# Design review: an antibody Fv against adenovirus E1B small T-antigen

The target, E1B protein (small T-antigen) of human mastadenovirus E: MEIWTVLEDFHKTRQLLENASNGVSHLWRFCFGGDLAKLVYRAKQDYREQFEDILRECPSLFDALNLGHQSHFNQRISRALDFTTPGRTTAAVAFFAFIFDKWSQETHFSRDYQLDFLAVALWRTWKCQRLNAIPATCRYSR

The starting Fv: VH: EVQLQQSGAELVRPGASVKLSCTASGFTLSKYIMHWVKQRPEQGLEWIGRILASKGLIRYAPKFQDKATITADTSSNTAYLQLSSLTSEDTAVYYCTRTDSSNPTLLLYWGQGTTLTVSS VL: DIQMTQTTSSLSASLGDRVTISCRASQDIFKFVNWYQQKPDGTVKLLIYYASRLQSGVPSRFSGSGSGTDYSLTISNLEQEDIATYFCQQYFGVPITFGGGTKVEIK

HC and LC mark residues of the antibody's heavy and light chains, and residues with no chain label belong to the target. Numbering is sequential along each chain. All structures and binding effects here are computed predictions, and none is an experimental result.

The site is mostly helical. In the starting complex, CDR-H2 meets Leu67, the loop residues Gly68 and His69, and Ser71. CDR-H3 lies against Phe109 and Tyr113 and pairs its backbone with that of Ser110. Light-chain phenylalanines cover Phe10, Val120 and Trp123, next to the charged residues Asp112, Asp116 and Arg124.

## Valine in place of HC Leu57

Valine in place of HC Leu57, in CDR-H2, is predicted to weaken binding. The leucine rests against Leu67, and valine, one carbon shorter, may not reach it as well. The variant cannot be placed on the target with confidence, so this explanation is tentative. The starting design remains the parent sequence, on which the next edit is made.

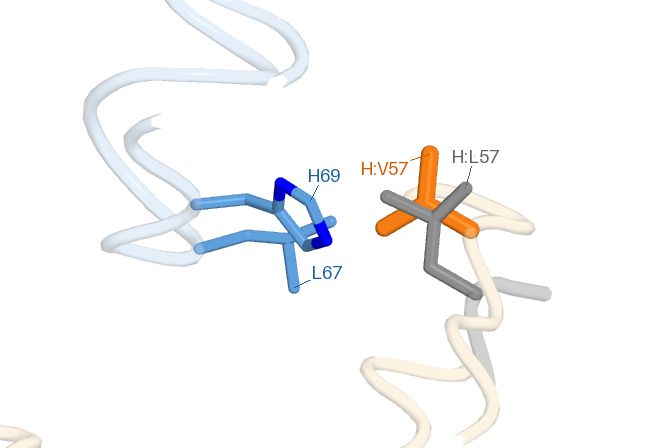
Valine in place of HC Leu57 near Leu67 and His69, with the old side chain gray, the new one orange and target residues blue. Only one of the repeated predictions is pictured each time, with dashes for its possible hydrogen bonds; the text goes by what most predictions agree on, which may be fewer bonds.

## Tyrosine in place of LC Arg53

With tyrosine in place of LC Arg53, in CDR-L2, predicted binding is essentially unchanged. The arginine forms a salt bridge with Asp112, while the neutral tyrosine finds no lasting partner. The bridge apparently contributes little, as is common for ion pairs open to water. The edit is not kept.

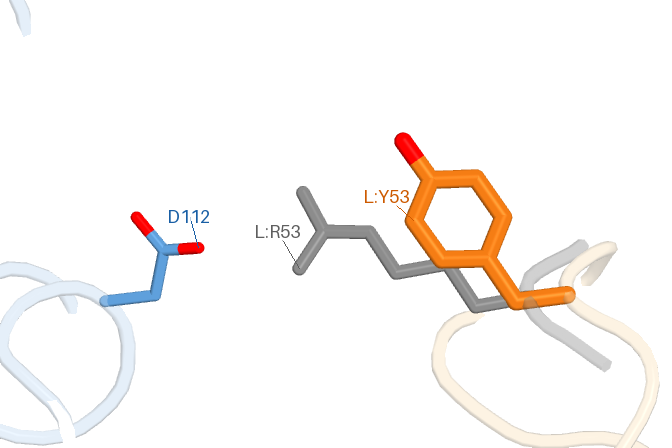
Tyrosine in place of LC Arg53, shown with Asp112.

## Aspartate in place of HC Arg59

Aspartate in place of HC Arg59, in CDR-H2, makes a far better predicted binder. The arginine lies against His69 and hydrogen-bonds to Ser71. The aspartate gives up that bond, stays against His69 and also meets Leu67. A short acidic side chain may suit the surroundings of the histidine better than a long cation, though the contacts alone do not explain so large a gain. This variant becomes the parent sequence.

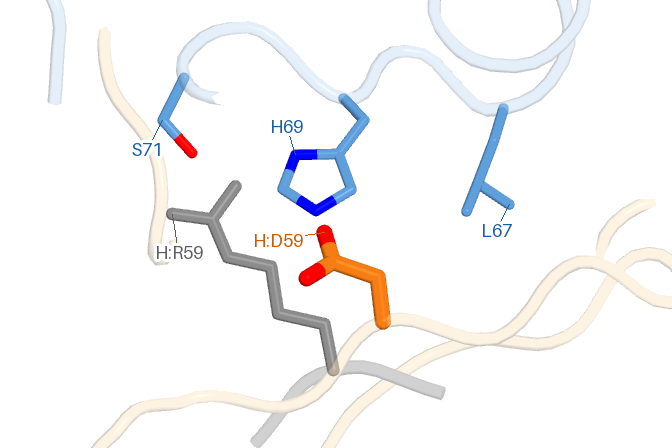
Aspartate in place of HC Arg59, with Leu67, His69 and Ser71.

## Histidine in place of HC Arg50

Predicted binding is much weaker with histidine in place of HC Arg50, in CDR-H2. The arginine lies along Leu67 and Gly68 and hydrogen-bonds to the backbone of both. The shorter histidine touches Leu67 and His69 and bonds to His69 instead.

The Fv also shifts. HC Asn103 gains contact with Tyr113, LC Phe32 with Gln70 and LC Tyr50 with Asp116, but LC Phe30 and LC Phe32 leave Phe10, and LC Phe92 leaves Trp123. The new contacts seem not to repay the lost backbone bonds and aromatic packing, and the parent sequence stands.

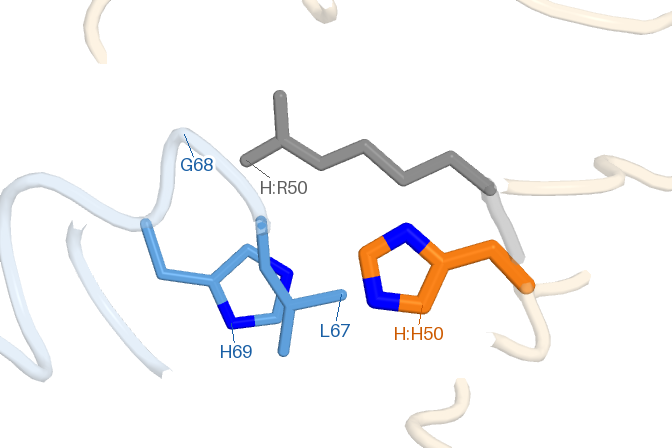
Histidine in place of HC Arg50, with Leu67, Gly68 and His69.

## Asparagine in place of LC Phe32

The variant with asparagine in place of LC Phe32, in CDR-L1, ranks lower. The phenyl ring spans Phe10, Asp116 and Val120, whereas the small polar amide holds none of them. The backbone of LC Phe92 also loses its hydrogen bond to Arg124. In this pose the ring probably supplies useful hydrophobic cover, and the edit is dropped.

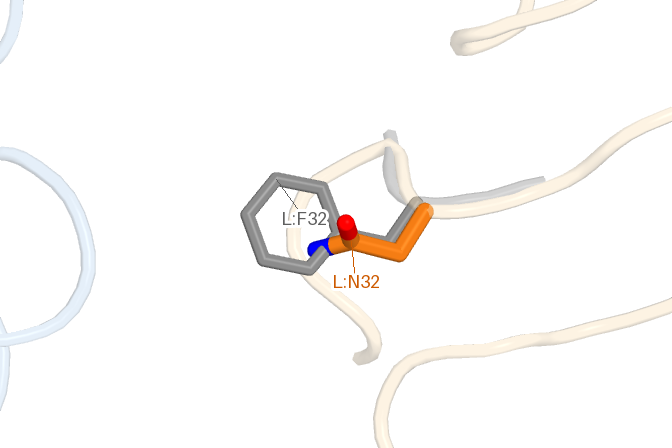
Asparagine in place of LC Phe32, with the old binder laid onto the new pose.

## Threonine in place of HC Arg50, serine in place of LC Phe30, glycine in place of LC Tyr50

Together, these three edits reduce predicted binding. HC Thr50 still touches Leu67 but lacks the arginine's backbone bonds. LC Ser30, in CDR-L1, trades ring contacts with Phe10 and Trp123 for a hydrogen bond to Arg124. LC Gly50, in CDR-L2, loses the tyrosine's glancing contact with His11.

As the pose moves, LC Asp28 gains a salt bridge and a backbone hydrogen bond with Arg124. LC Phe32 leaves Phe10 and Asp116 for Gln70, and LC Phe92 leaves Val120. Shrinking three large side chains plausibly costs too much packing, but no single edit can be blamed. None is carried forward.

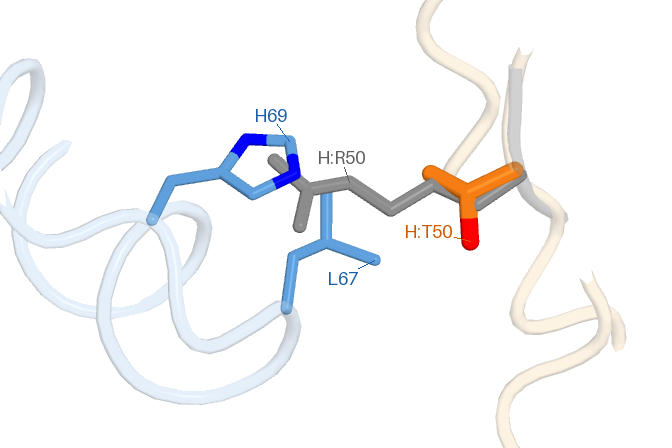
Threonine in place of HC Arg50 near Leu67 and His69, with the old binder laid onto the new pose.

## Asparagine in place of LC Tyr50

Asparagine in place of LC Tyr50 leaves predicted binding about the same. The tyrosine only grazes His11, and the asparagine makes no persistent contact, so there seems little to lose here. LC Phe92 also stops resting against Arg124, at no evident cost. The parent sequence is retained.

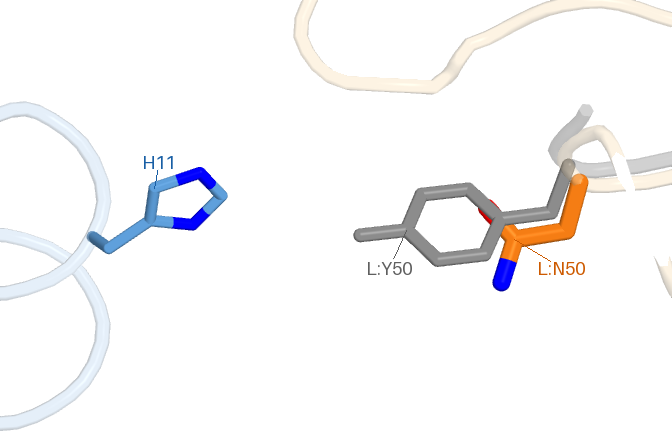
Asparagine in place of LC Tyr50, shown with His11.

## Histidine in place of HC Arg50, proline in place of LC Lys31, tryptophan in place of LC Ile96

This combination is predicted to strengthen binding. HC His50 again exchanges the backbone bonds to Leu67 and Gly68 for packing against Leu67 and His69. Neither of the original light-chain residues holds the target. Now LC Pro31, in CDR-L1, brushes Val120, and LC Trp96, in CDR-L3, just reaches Leu67 and Gly68.

The Fv settles differently, bringing HC Leu52 onto Leu67, HC Asn103 onto Tyr113 and LC Asp28 into a salt bridge with Arg124. LC Phe30 and LC Phe32 leave Phe10, and the latter also leaves Asp116.

Because the histidine alone ranks far lower, one or both light-chain edits appear to make the difference. Tryptophan may fill space vacated by the arginine, and proline may stiffen its loop, but neither is tested separately. All three edits enter the parent sequence.

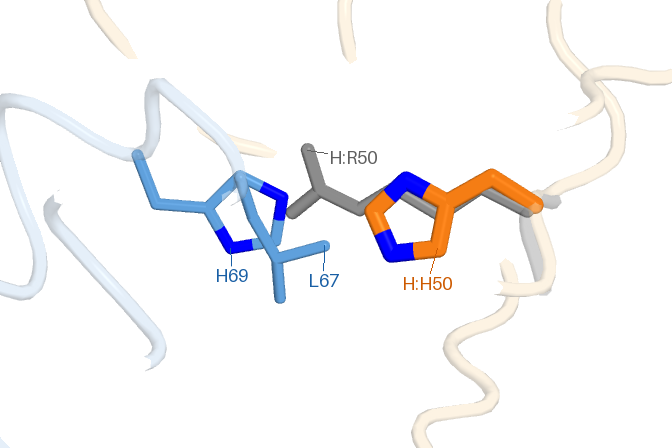
Histidine in place of HC Arg50 near Leu67 and His69, with the old binder superimposed on the new pose.

## Asparagine in place of LC Tyr50, in the shifted pose

On the new parent sequence, asparagine in place of LC Tyr50 ranks about level. The tyrosine now lies against Asp116, and the asparagine hydrogen-bonds to the same residue. One modest interaction seems to substitute for another, and the tyrosine stays.

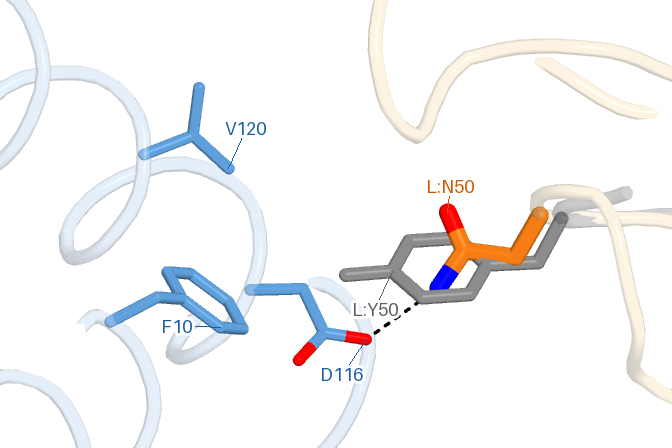
Asparagine in place of LC Tyr50, with Phe10, Asp116 and Val120.

## Asparagine in place of LC Phe32, in the shifted pose

Asparagine in place of LC Phe32 now improves predicted binding. The ring, already away from Phe10, sits against Gln70 and Val120, and the asparagine only skims those two. No new bond accounts for the gain. A small amide may fit beside polar Gln70 more easily than a ring that has lost its aromatic partner, which would explain why the same edit ranks lower in the earlier pose. The variant becomes the parent sequence.

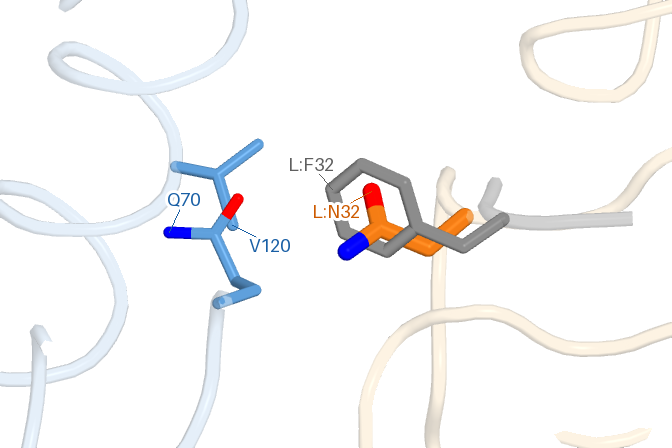
Asparagine in place of LC Phe32, with Gln70 and Val120.

## Arginine in place of HC Thr105

Predicted binding is about unchanged with arginine in place of HC Thr105, in CDR-H3. The arginine keeps the threonine's contacts with Gly68 and Tyr113, reaches Phe117 and hydrogen-bonds to Gln70. However, HC Pro104 comes off Leu67. That loss, and the cost of ordering a long flexible side chain, may cancel the additions. The edit is not adopted.

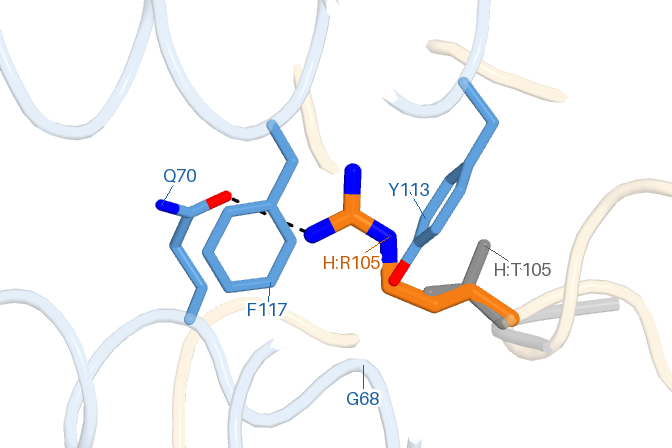
Arginine in place of HC Thr105, with Gly68, Gln70, Tyr113 and Phe117.

## Arginine in place of LC Asp28, leucine in place of LC Ile29, valine in place of LC Gly93

These three edits give a far poorer predicted binder. In CDR-L1, LC Arg28 forfeits the aspartate's salt bridge with Arg124 and lies against Arg142, bringing two positive charges together. LC Leu29 loses the isoleucine's faint contact with Arg124. In CDR-L3, the glycine only skirts Ser71 and Ser141, whereas LC Val93 sits against Ser71, and LC Phe92 loses its packing there.

The charge reversal is a likely cause, and crowding at Ser71 may add to it, but the variant does not separate them. The parent sequence stands.

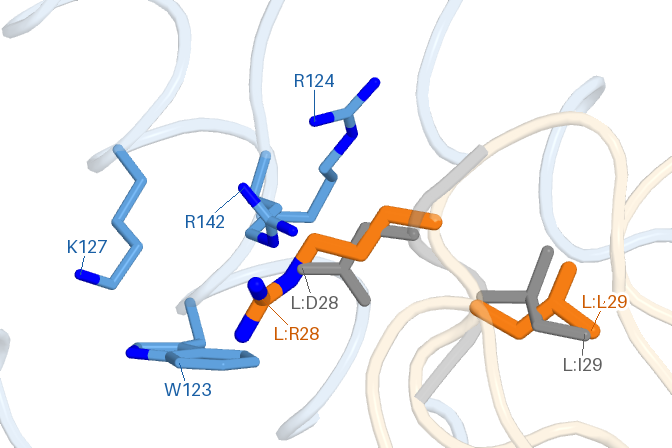
Arginine in place of LC Asp28 and leucine in place of LC Ile29, with Trp123, Arg124, Lys127 and Arg142.

## Serine in place of HC Ala53

Serine in place of HC Ala53, in CDR-H2, makes no clear difference to predicted binding. Neither residue engages the target consistently, so the added hydroxyl presumably has nothing there to bond with. The alanine is kept.

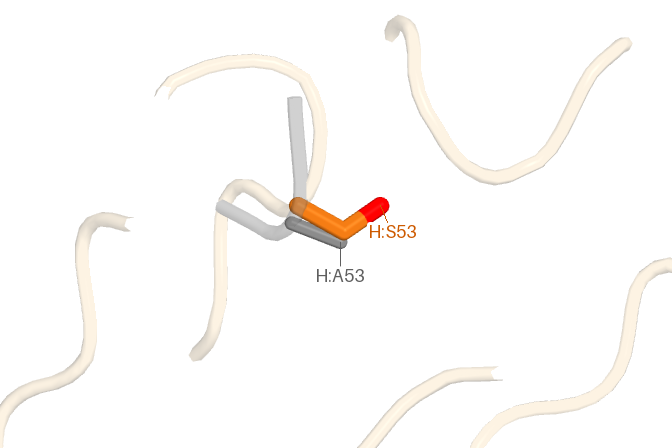
Serine in place of HC Ala53.

## Leucine in place of LC Val94

With leucine in place of LC Val94, in CDR-L3, the variant ranks alongside the parent sequence. Valine touches both His69 and His72, while leucine touches only His69. The extra carbon seems to buy no better fit, and the valine stays.

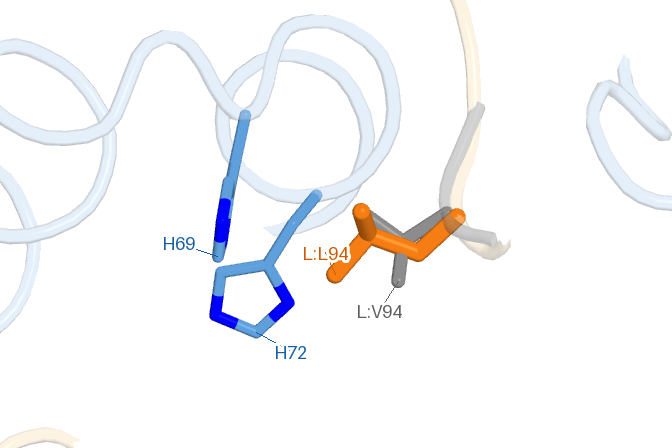
Leucine in place of LC Val94, with His69 and His72.

## Valine in place of LC Phe30

Valine in place of LC Phe30 gives a comparable predicted binder. Both residues lean on Trp123 and hydrogen-bond to Arg124 through the backbone, and LC Asp28 gains a backbone bond to Arg124. With Phe10 no longer engaged, a smaller hydrophobic side chain appears sufficient. The edit is not carried forward.

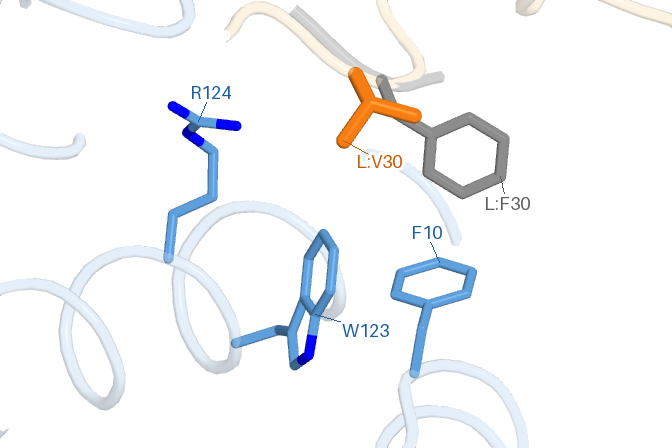
Valine in place of LC Phe30, with Phe10, Trp123 and Arg124.

## Leucine in place of LC Phe92

Predicted binding holds steady with leucine in place of LC Phe92, in CDR-L3. Leucine loses the ring's packing against Ser71 and Tyr140, but preserves the contacts with Gln70 and Arg124 and the backbone hydrogen bonds with Ser71. LC Asp28 again adds a backbone bond to Arg124. The preserved interactions may matter more than aromatic character. The parent sequence is left as it is.

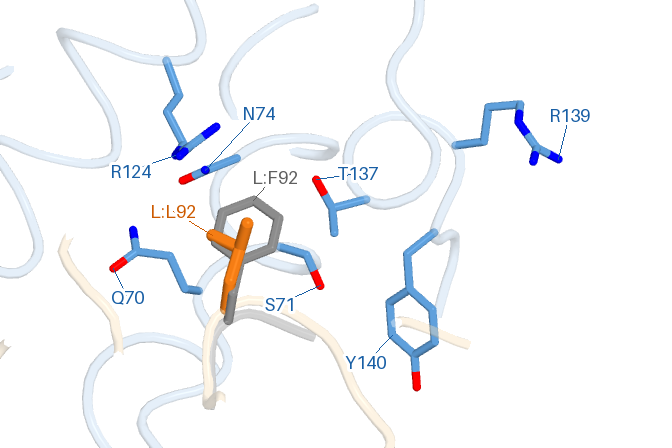
Leucine in place of LC Phe92, with nearby residues including Gln70, Ser71, Arg124 and Tyr140.

## The resulting design

The best design overall: VH: EVQLQQSGAELVRPGASVKLSCTASGFTLSKYIMHWVKQRPEQGLEWIGHILASKGLIDYAPKFQDKATITADTSSNTAYLQLSSLTSEDTAVYYCTRTDSSNPTLLLYWGQGTTLTVSS VL: DIQMTQTTSSLSASLGDRVTISCRASQDIFPNVNWYQQKPDGTVKLLIYYASRLQSGVPSRFSGSGSGTDYSLTISNLEQEDIATYFCQQYFGVPWTFGGGTKVEIK

It differs from the start by HC His50, HC Asp59, LC Pro31, LC Asn32 and LC Trp96. Its predicted binding is far stronger than that of the starting Fv, and its interface is modelled with confidence.

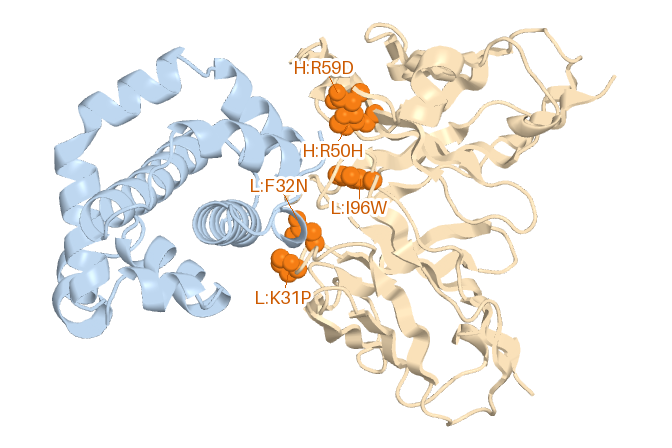
The whole final complex, with the target pale blue, the binder pale orange and the side chains that differ from the start as orange spheres.

## What this target wants from a binder

The predictions favor hydrophobic cover around Leu67, supplied by HC Ile33, HC Leu52, HC Leu57 and HC Pro104. HC His50 joins them and bonds to His69, but is favored only in the variant that also brings LC Pro31 and LC Trp96. CDR-H3 holds the backbone of Ser110 through HC Ser102 and covers Tyr113 with the next three residues. Aspartate is strongly preferred to arginine at HC position 59, although it is not among the final design's main contacts.

On the light chain, the favored arrangement has an acid at position 28 facing Arg124, a hydrophobic residue at 30 against Trp123, another at 92 with its backbone bonded to Ser71, and an aliphatic one at 94 beside His69. LC position 32 depends on the pose: phenylalanine ranks higher where it reaches Phe10, and asparagine where it faces Gln70. LC Tyr50 and LC Arg53 both end up at Asp116, though the edits tried at those positions change little.

The predictions argue against shortening HC Leu57, with some doubt about the pose, and against replacing HC Arg50 with histidine alone or shrinking it along with LC Phe30 and LC Tyr50. They also disfavor the combination that puts a positive charge near Arg124 and Arg142 and added bulk beside Ser71.